# Substitutions in a nanobody against an NTF2 family protein

The target was a nuclear transport factor 2 family protein from Pseudoalteromonas xiamenensis, and the binder a 126-residue nanobody. All structures and binding outcomes here were computed, not measured.

Target sequence: MKRFLGLILVMLCTSVSANDSLQSTVDAYFSTYAKRTDFETFMAFYAEEATLKDVVYGYVAKNKAQIASFFDWSSGQFSTLDSQPTLTITQQMINQHSVVTKGTFNVFSFNGKTMGPWEFVIWQEFNASGKIVLQEDWINYTPKKIMVGE

Starting design: QVQLVESGGGPVEAGGSLRLSCAASGRTFSIINMAWFRQAPGKEREFLSVLLWQNGLTSIADSVKGRFTMSRDPAKITVYLQMNGLKPEDTAVYYCAAARGFFPLGSESPSMYGDWGQGTQVTVSS

The predicted pose of the binder on its target:
């Protein structure tokens, strides 16, 4: 009887569904992103061959090292304004290995300049190990930098 | 690291034109942005323009919009600053810079750029 109760507890701990596990991973991703203090943990969500596209400006990072350069939280001086959280999620959809998150990067200061709010839709595809392999960032930047062709 | 070498500076009469070049070498695969700055004596470095390396799109500072344009030659890993309608107040040392961080965050701040050229002097006589 005592061994049977122990097996039930172990089985309950191991019965988390793939969607529940992916939900937990994505929650941790956006919590880490919102804190913006642990870049190593943030980068650990990406697979080595992950790609990231910034759709608005057309930049494509082709691997984890380029994604790290893209985000590089050590560059510049970032601070949140008032007591606002860094980001707010308004809607999220999870289907098997795909996650689409809608939200806002709230108003912040970067190098003394006010930025945001940045409304976003972030599309992520995950591998079987729960790592991001593809990400598309659809960010409505404010202020916008007007970019022109040659 | 990335090495940057500017050229094309020199004396020019007011109303004239110059084309500056900046050739990049070394670990150039890491470049996200390239930019032009200038510094007049006793002044801080002034942002002029930024180029997003992958697609060649550019942004120009309002102070020089319409007179200055930035472009690239991806085969030579080189950026250019075409300067037209030059004025005595354009007299400065012109610097090329490269950054690995994404340009919407602080692309106009010199502190966001890890690699710099030695600069090229532009002197506009009246």

Numbering runs sequentially along each chain, without an antibody scheme. All substitutions were in the binder.

Initially, CDR1's I32 lay against target Y59. In CDR2, L52, Q54, L57 and S59 covered target Y57, Y59, V60, K145 and M147, while Q54, N55, T58 and S59 hydrogen-bonded to the target's backbone. CDR3 set F102, F103, P104, L105 and M112 against a largely aromatic surface, and its E108 formed a salt bridge with target K145.

## Round 1: L57F, F102Y, F103E, M112Y

Given these substitutions, the model expected greatly diminished binding. The variant could not be placed reliably. F103 had packed against target Y57, K145 and M147, so glutamate may have brought charge onto a mostly nonpolar patch, though its effect was not isolated. The starting design remained the running best.

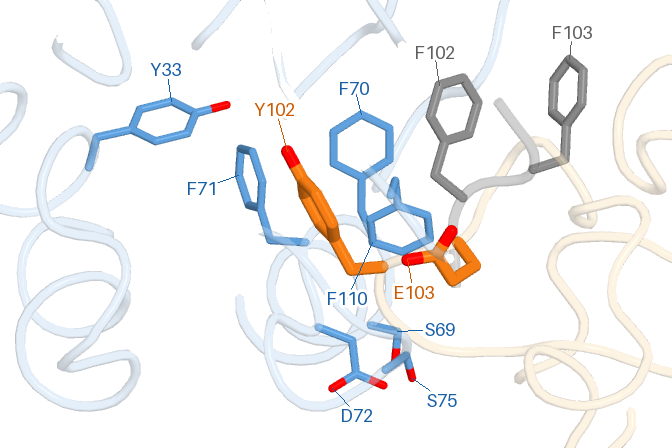
F102Y and F103E overlaid on the earlier pose near target F70, S75 and F110, with old side chains gray, new ones orange and target residues blue. In every panel, a dashed line is a polar contact in that particular model; a bond that most other predictions lack is treated as absent in the text.

## Round 2: L57G, F102G, P110A

Predicted affinity stood far below that of the running best. G57 only grazed target M147. G102 traded packing on target D54, F70 and Y141 for a backbone hydrogen bond with F70, and position 110 stayed out of steady contact. The binder shifted, and its N55, F103 and P104 all lost contacts with target Y57, a plausible cost. Nothing was kept.

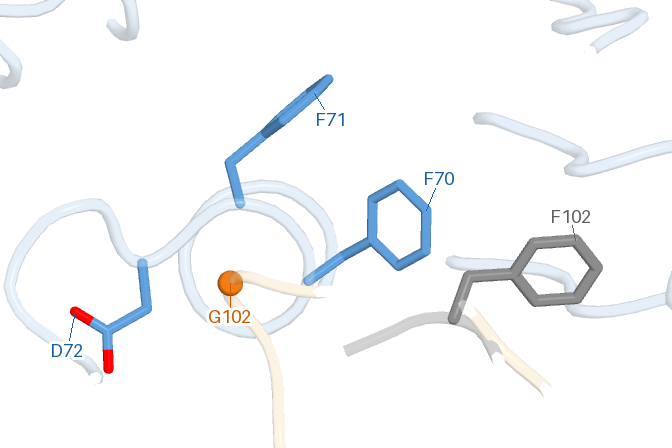
F102G near target F70, F71 and D72, with the old binder overlaid on the new pose.

## Round 3: T58Y, E108D, S111T

In silico, affinity improved over the running best. Y58 preserved the backbone hydrogen bond with target V148 and added packing on V148 and G149. T111 turned a glancing contact with target N111 into packing and hydrogen bonds. These gains presumably outweighed the shorter D108 losing the salt bridge to target K145, and reduced aromatic packing by binder F103 and L105. All three were carried forward.

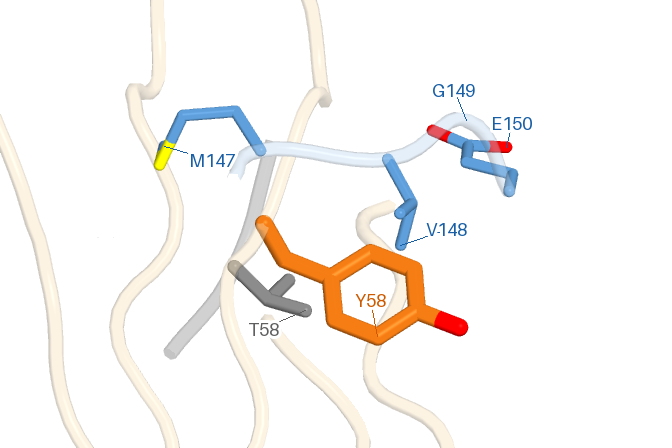
T58Y beside target M147, V148, G149 and E150.

## Round 4: Y58P, D108N

This pair seemed to hurt predicted binding badly and was dropped. No dependable pose emerged. Proline lacks both an amide hydrogen and an aromatic ring, so it may have disrupted position 58's backbone pairing and packing with target V148. D108 had only brushed target K145.

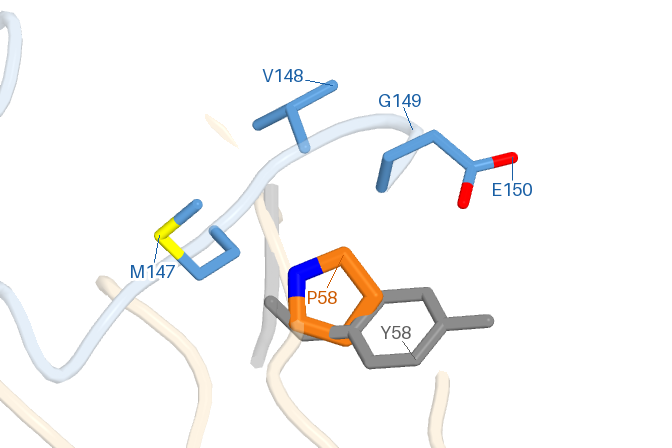
Y58P beside target M147 through E150.

## Round 5: G56L, F102I, F103L, S109D

With these changes, the model expected much weaker binding, and none was retained. In the running best, F102 lay against target D54, Y57, Y59 and F70, and F103 against target F108, F110, M115 and W118. G56 skimmed target V148, and S109 met target K113. The variant had no trustworthy pose, leaving the cause unresolved.

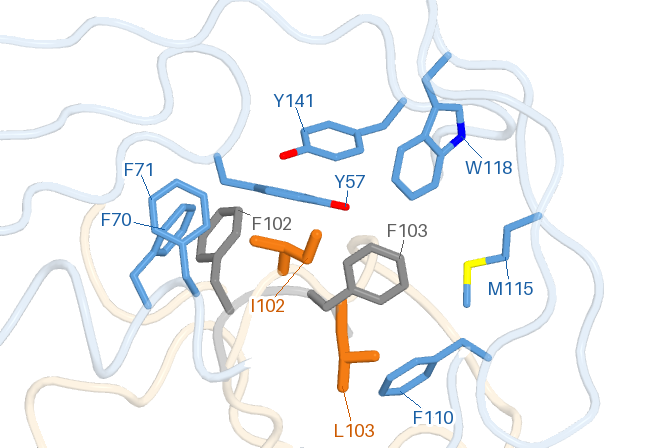
F102I and F103L among target Y57, F70, F110 and W118.

## Round 6: L57P, F102M, S107H, D108K

Computed affinity fell far below that of the running best, which stayed in place. The variant's placement was uncertain. Proline may have distorted CDR2 where L57 had packed on target M147 and V148. Lysine at 108 may also have repelled nearby target K145, which S107 and D108 had both grazed.

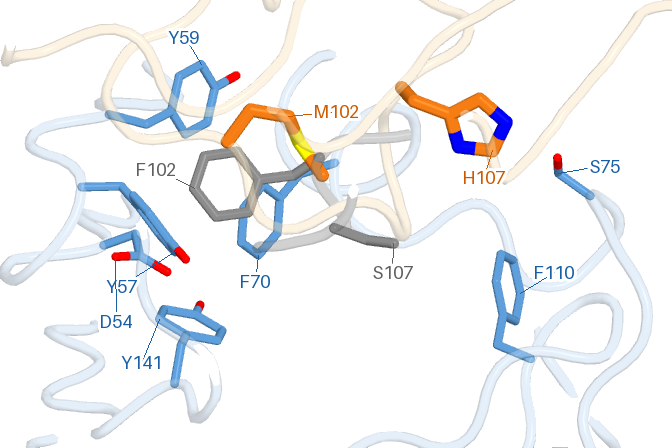
F102M and S107H with target D54, Y57, F70 and F110.

## Round 7: Q54V, F102M, S107W

Modelled affinity declined sharply, and the variant was discarded. V54 still met target Y59 but lost the packing and hydrogen bond to target V60, a bond that valine's side chain cannot make. M102 made only faint contacts where phenylalanine had packed broadly. W107 gained packing on target Y57, K145 and M147, apparently too little to compensate.

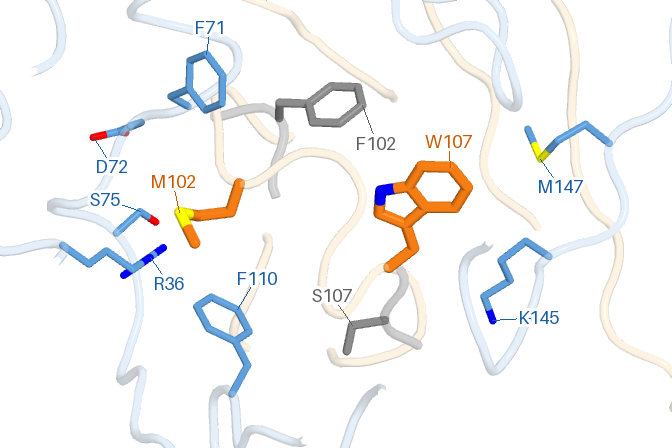
F102M and S107W near target R36, F71, K145 and M147, with the old binder overlaid on the new pose.

## Round 8: N33Q, F102G

This pair seemed to help predicted binding, and both were carried forward. Neither N33 nor Q33 steadily contacted the target. G102 gave up the ring's packing but kept the backbone hydrogen bond with target F70. Binder G101 and F103 now engaged target S75, and P104 reached target F110. Glycine may have let CDR3 settle differently, although its presence in round 2 suggested that any benefit depended on context.

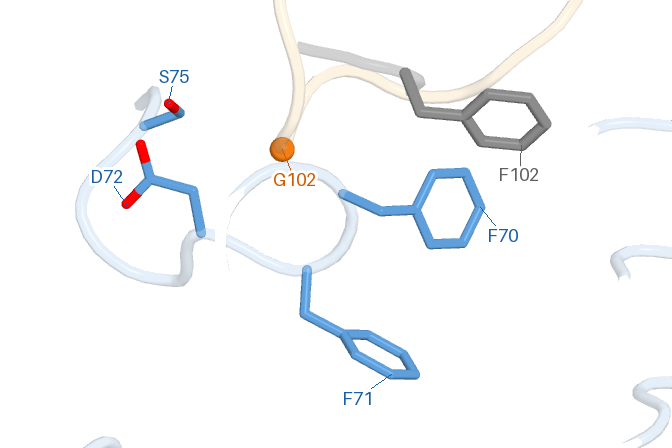
F102G near target F70, D72 and S75, with the old binder overlaid on the new pose.

## Round 9: L57I, T111K

Given this pair, the model expected severely diminished binding. I57 packed much as leucine had, adding target G149, but K111 lost the backbone hydrogen bond to target N111. The binder moved, and its G101 and F103 let go of target S75, suggesting a disturbed CDR3. Neither substitution was kept.

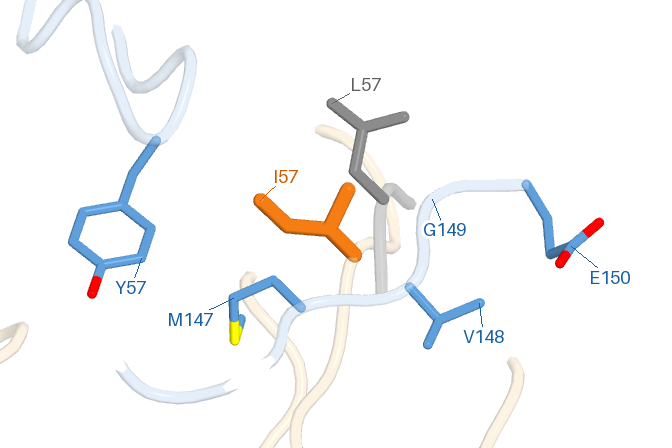
L57I near target Y57, M147, V148 and G149.

## Round 10: Q54M, S59I, R100K, M112W

Predicted affinity stood far below that of the running best, and the set was dropped. No reliable pose was found. Q54 and S59 had hydrogen-bonded to the backbone of target V60 and I146, which nonpolar replacements probably could not sustain. Tryptophan may also have crowded M112's site on target F110 and K113. R100 had made only marginal contacts.

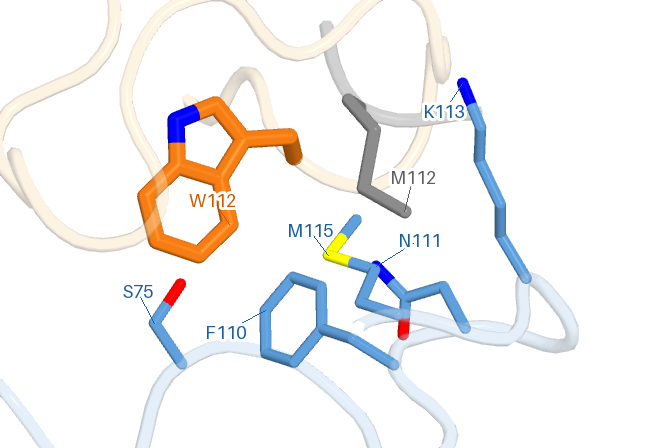
M112W near target F110, N111, K113 and M115.

## Round 11: L57I, M112Y

In silico, affinity declined steeply, leaving the running best unchanged. I57 retained packing on target M147 and V148, while Y112 held target F110 but lost K113. As in round 9, which shared L57I, CDR3 contacts with target S75 disappeared. The branched isoleucine might have contributed, but it was never tested alone.

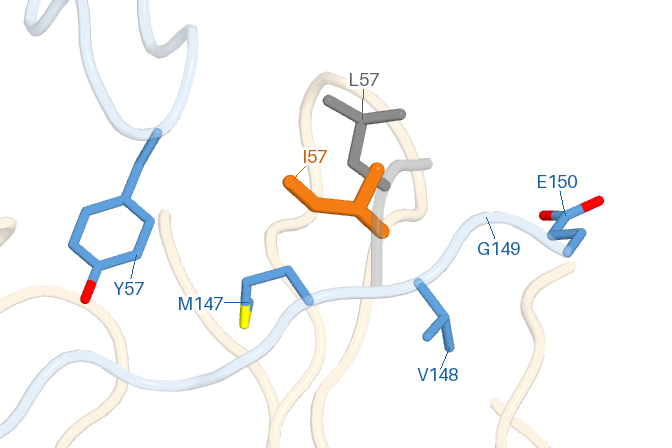
L57I beside target Y57 and M147 through E150.

## Round 12: I32K, L57M, S109E

These substitutions seemed to hurt computed binding greatly and were not retained. K32 added packing and a hydrogen bond to target F70, and M57 additionally reached target G149. E109 formed a salt bridge with target K113 as binder D108 lost its own to that lysine. These changes, mostly gains, did not explain the decline.

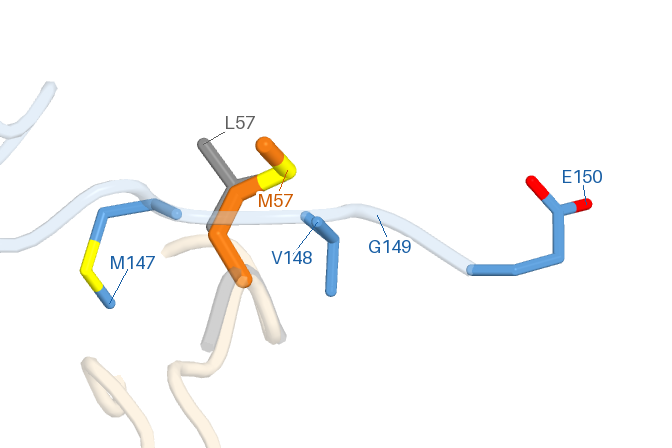
L57M beside target M147, V148, G149 and E150.

## Round 13: L52P, Y58W

With this pair, the model expected far weaker binding, so the running best stood. P52 still packed on target Y57. W58, however, lost tyrosine's backbone hydrogen bond and packing with target V148, and binder S59 stopped packing on target K145. The bulkier ring, the proline or both may have pulled CDR2 out of alignment.

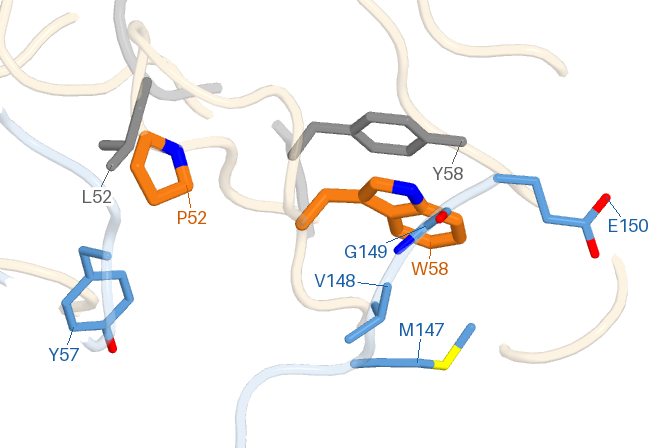
Y58W and L52P near target Y57, M147 and V148.

## Round 14: Y58K, P104A, L105P

Modelled affinity stood below that of the running best, and the variant was set aside. K58 kept the backbone bond to target V148 without the packing. A104 left target F110 and M115 for a backbone hydrogen bond to target Y57. P105 exchanged target D54 and F70 for V56 and Y141. The pose shifted and contacts with target S75 were lost, suggesting a poorer CDR3 fit.

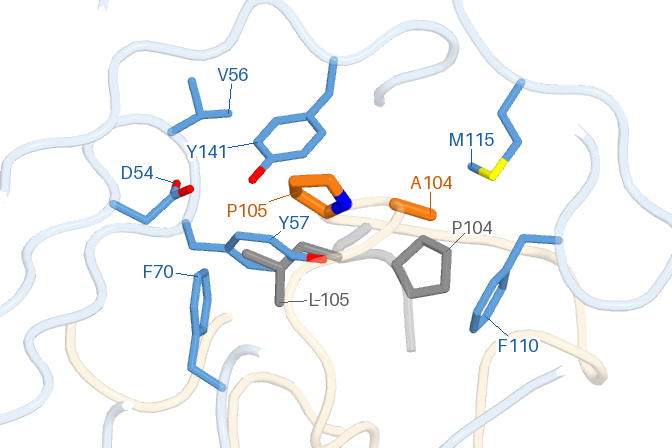
L105P and P104A among target D54, Y57, F70, F110 and Y141.

## Round 15: W53Q, L57G, F103I, T111S

In silico, affinity improved over the running best, and all four were carried forward. Position 53 had no steady contact before or after. G57 gave up close packing on target M147 and V148, and I103 kept target F110 but not S75. S111 added a hydrogen bond to the backbone of target N111. That bond may have helped, but the other contacts offered little explanation.

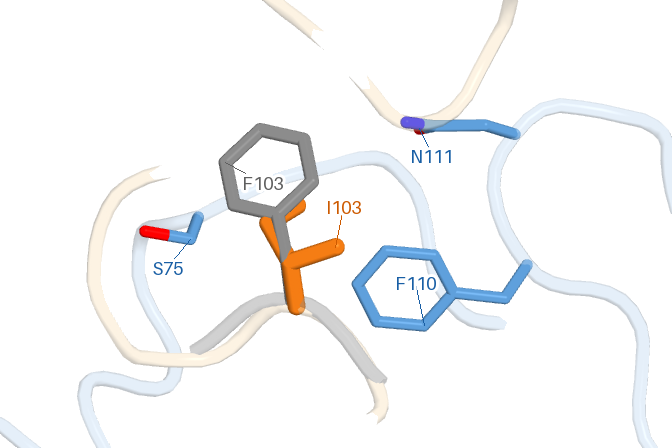
F103I near target S75, F110 and N111.

## Round 16: G57A, M112G

This pair seemed to hurt predicted binding severely and was dropped. Without a side chain, G112 lost methionine's packing on target F110 and K113. A57 remained in light contact, but neighbouring Y58 switched its backbone hydrogen bond from target V148 to M147. Either the lost packing or the slipped pairing could have been responsible.

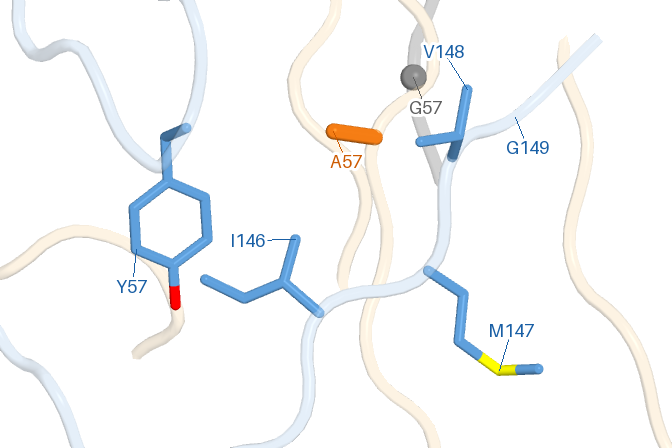
G57A near target Y57, I146, M147 and G149.

## The final design

The round 15 design was the overall best, with a confidently modelled interface and far better predicted binding than the start. It carried N33Q, W53Q, L57G, T58Y, F102G, F103I and E108D, with position 111 back at serine.

Final sequence: QVQLVESGGGPVEAGGSLRLSCAASGRTFSIIQMAWFRQAPGKEREFLSVLLQQNGGYSIADSVKGRFTMSRDPAKITVYLQMNGLKPEDTAVYYCAAARGGIPLGSDSPSMYGDWGQGTQVTVSS

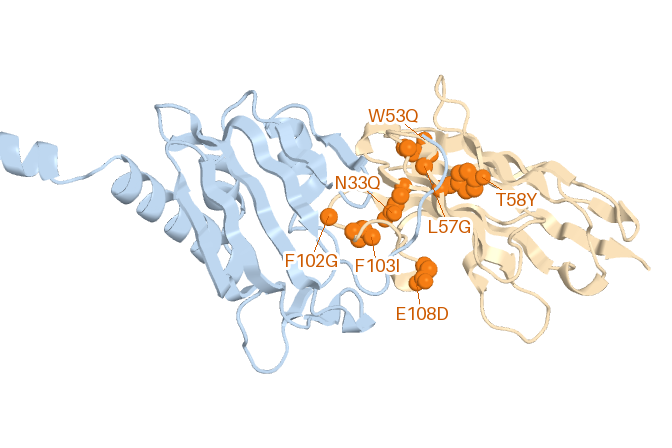
The whole final complex, with the target pale blue, the binder pale orange and side chains that differ from the start as orange spheres.

## What this target wants

No substitution was tested alone, so these preferences are inferences.

In CDR2, the predictions favored hydrogen bonds to the target's backbone. Polar Q54, N55 and S59 supplied them at target V60, Y57/G58 and I146, respectively. Tyrosine at 58 combined backbone pairing with packing on target V148. Hydrophobic I32, L52 and framework F47 covered target Y59, Y57/M147 and K145.

In CDR3, they favored glycines at 101 and 102, whose backbones bonded to target S75 and F70. Moderately sized nonpolar residues followed: I103, P104 and M112 around target F110, and L105 against target Y57 and F70. A small hydroxyl residue at 111 suited target N111, while R100 and D108 paired with the opposite charges of target D72 and K145.

The predictions disfavored variants with proline in CDR2, nonpolar residues at binder positions 54 or 59, charge at 103 or 111, or an aromatic residue or glycine at 112. Extra contacts alone did not ensure better predicted binding, and every improved design preserved the backbone pairing between binder position 58 and target V148.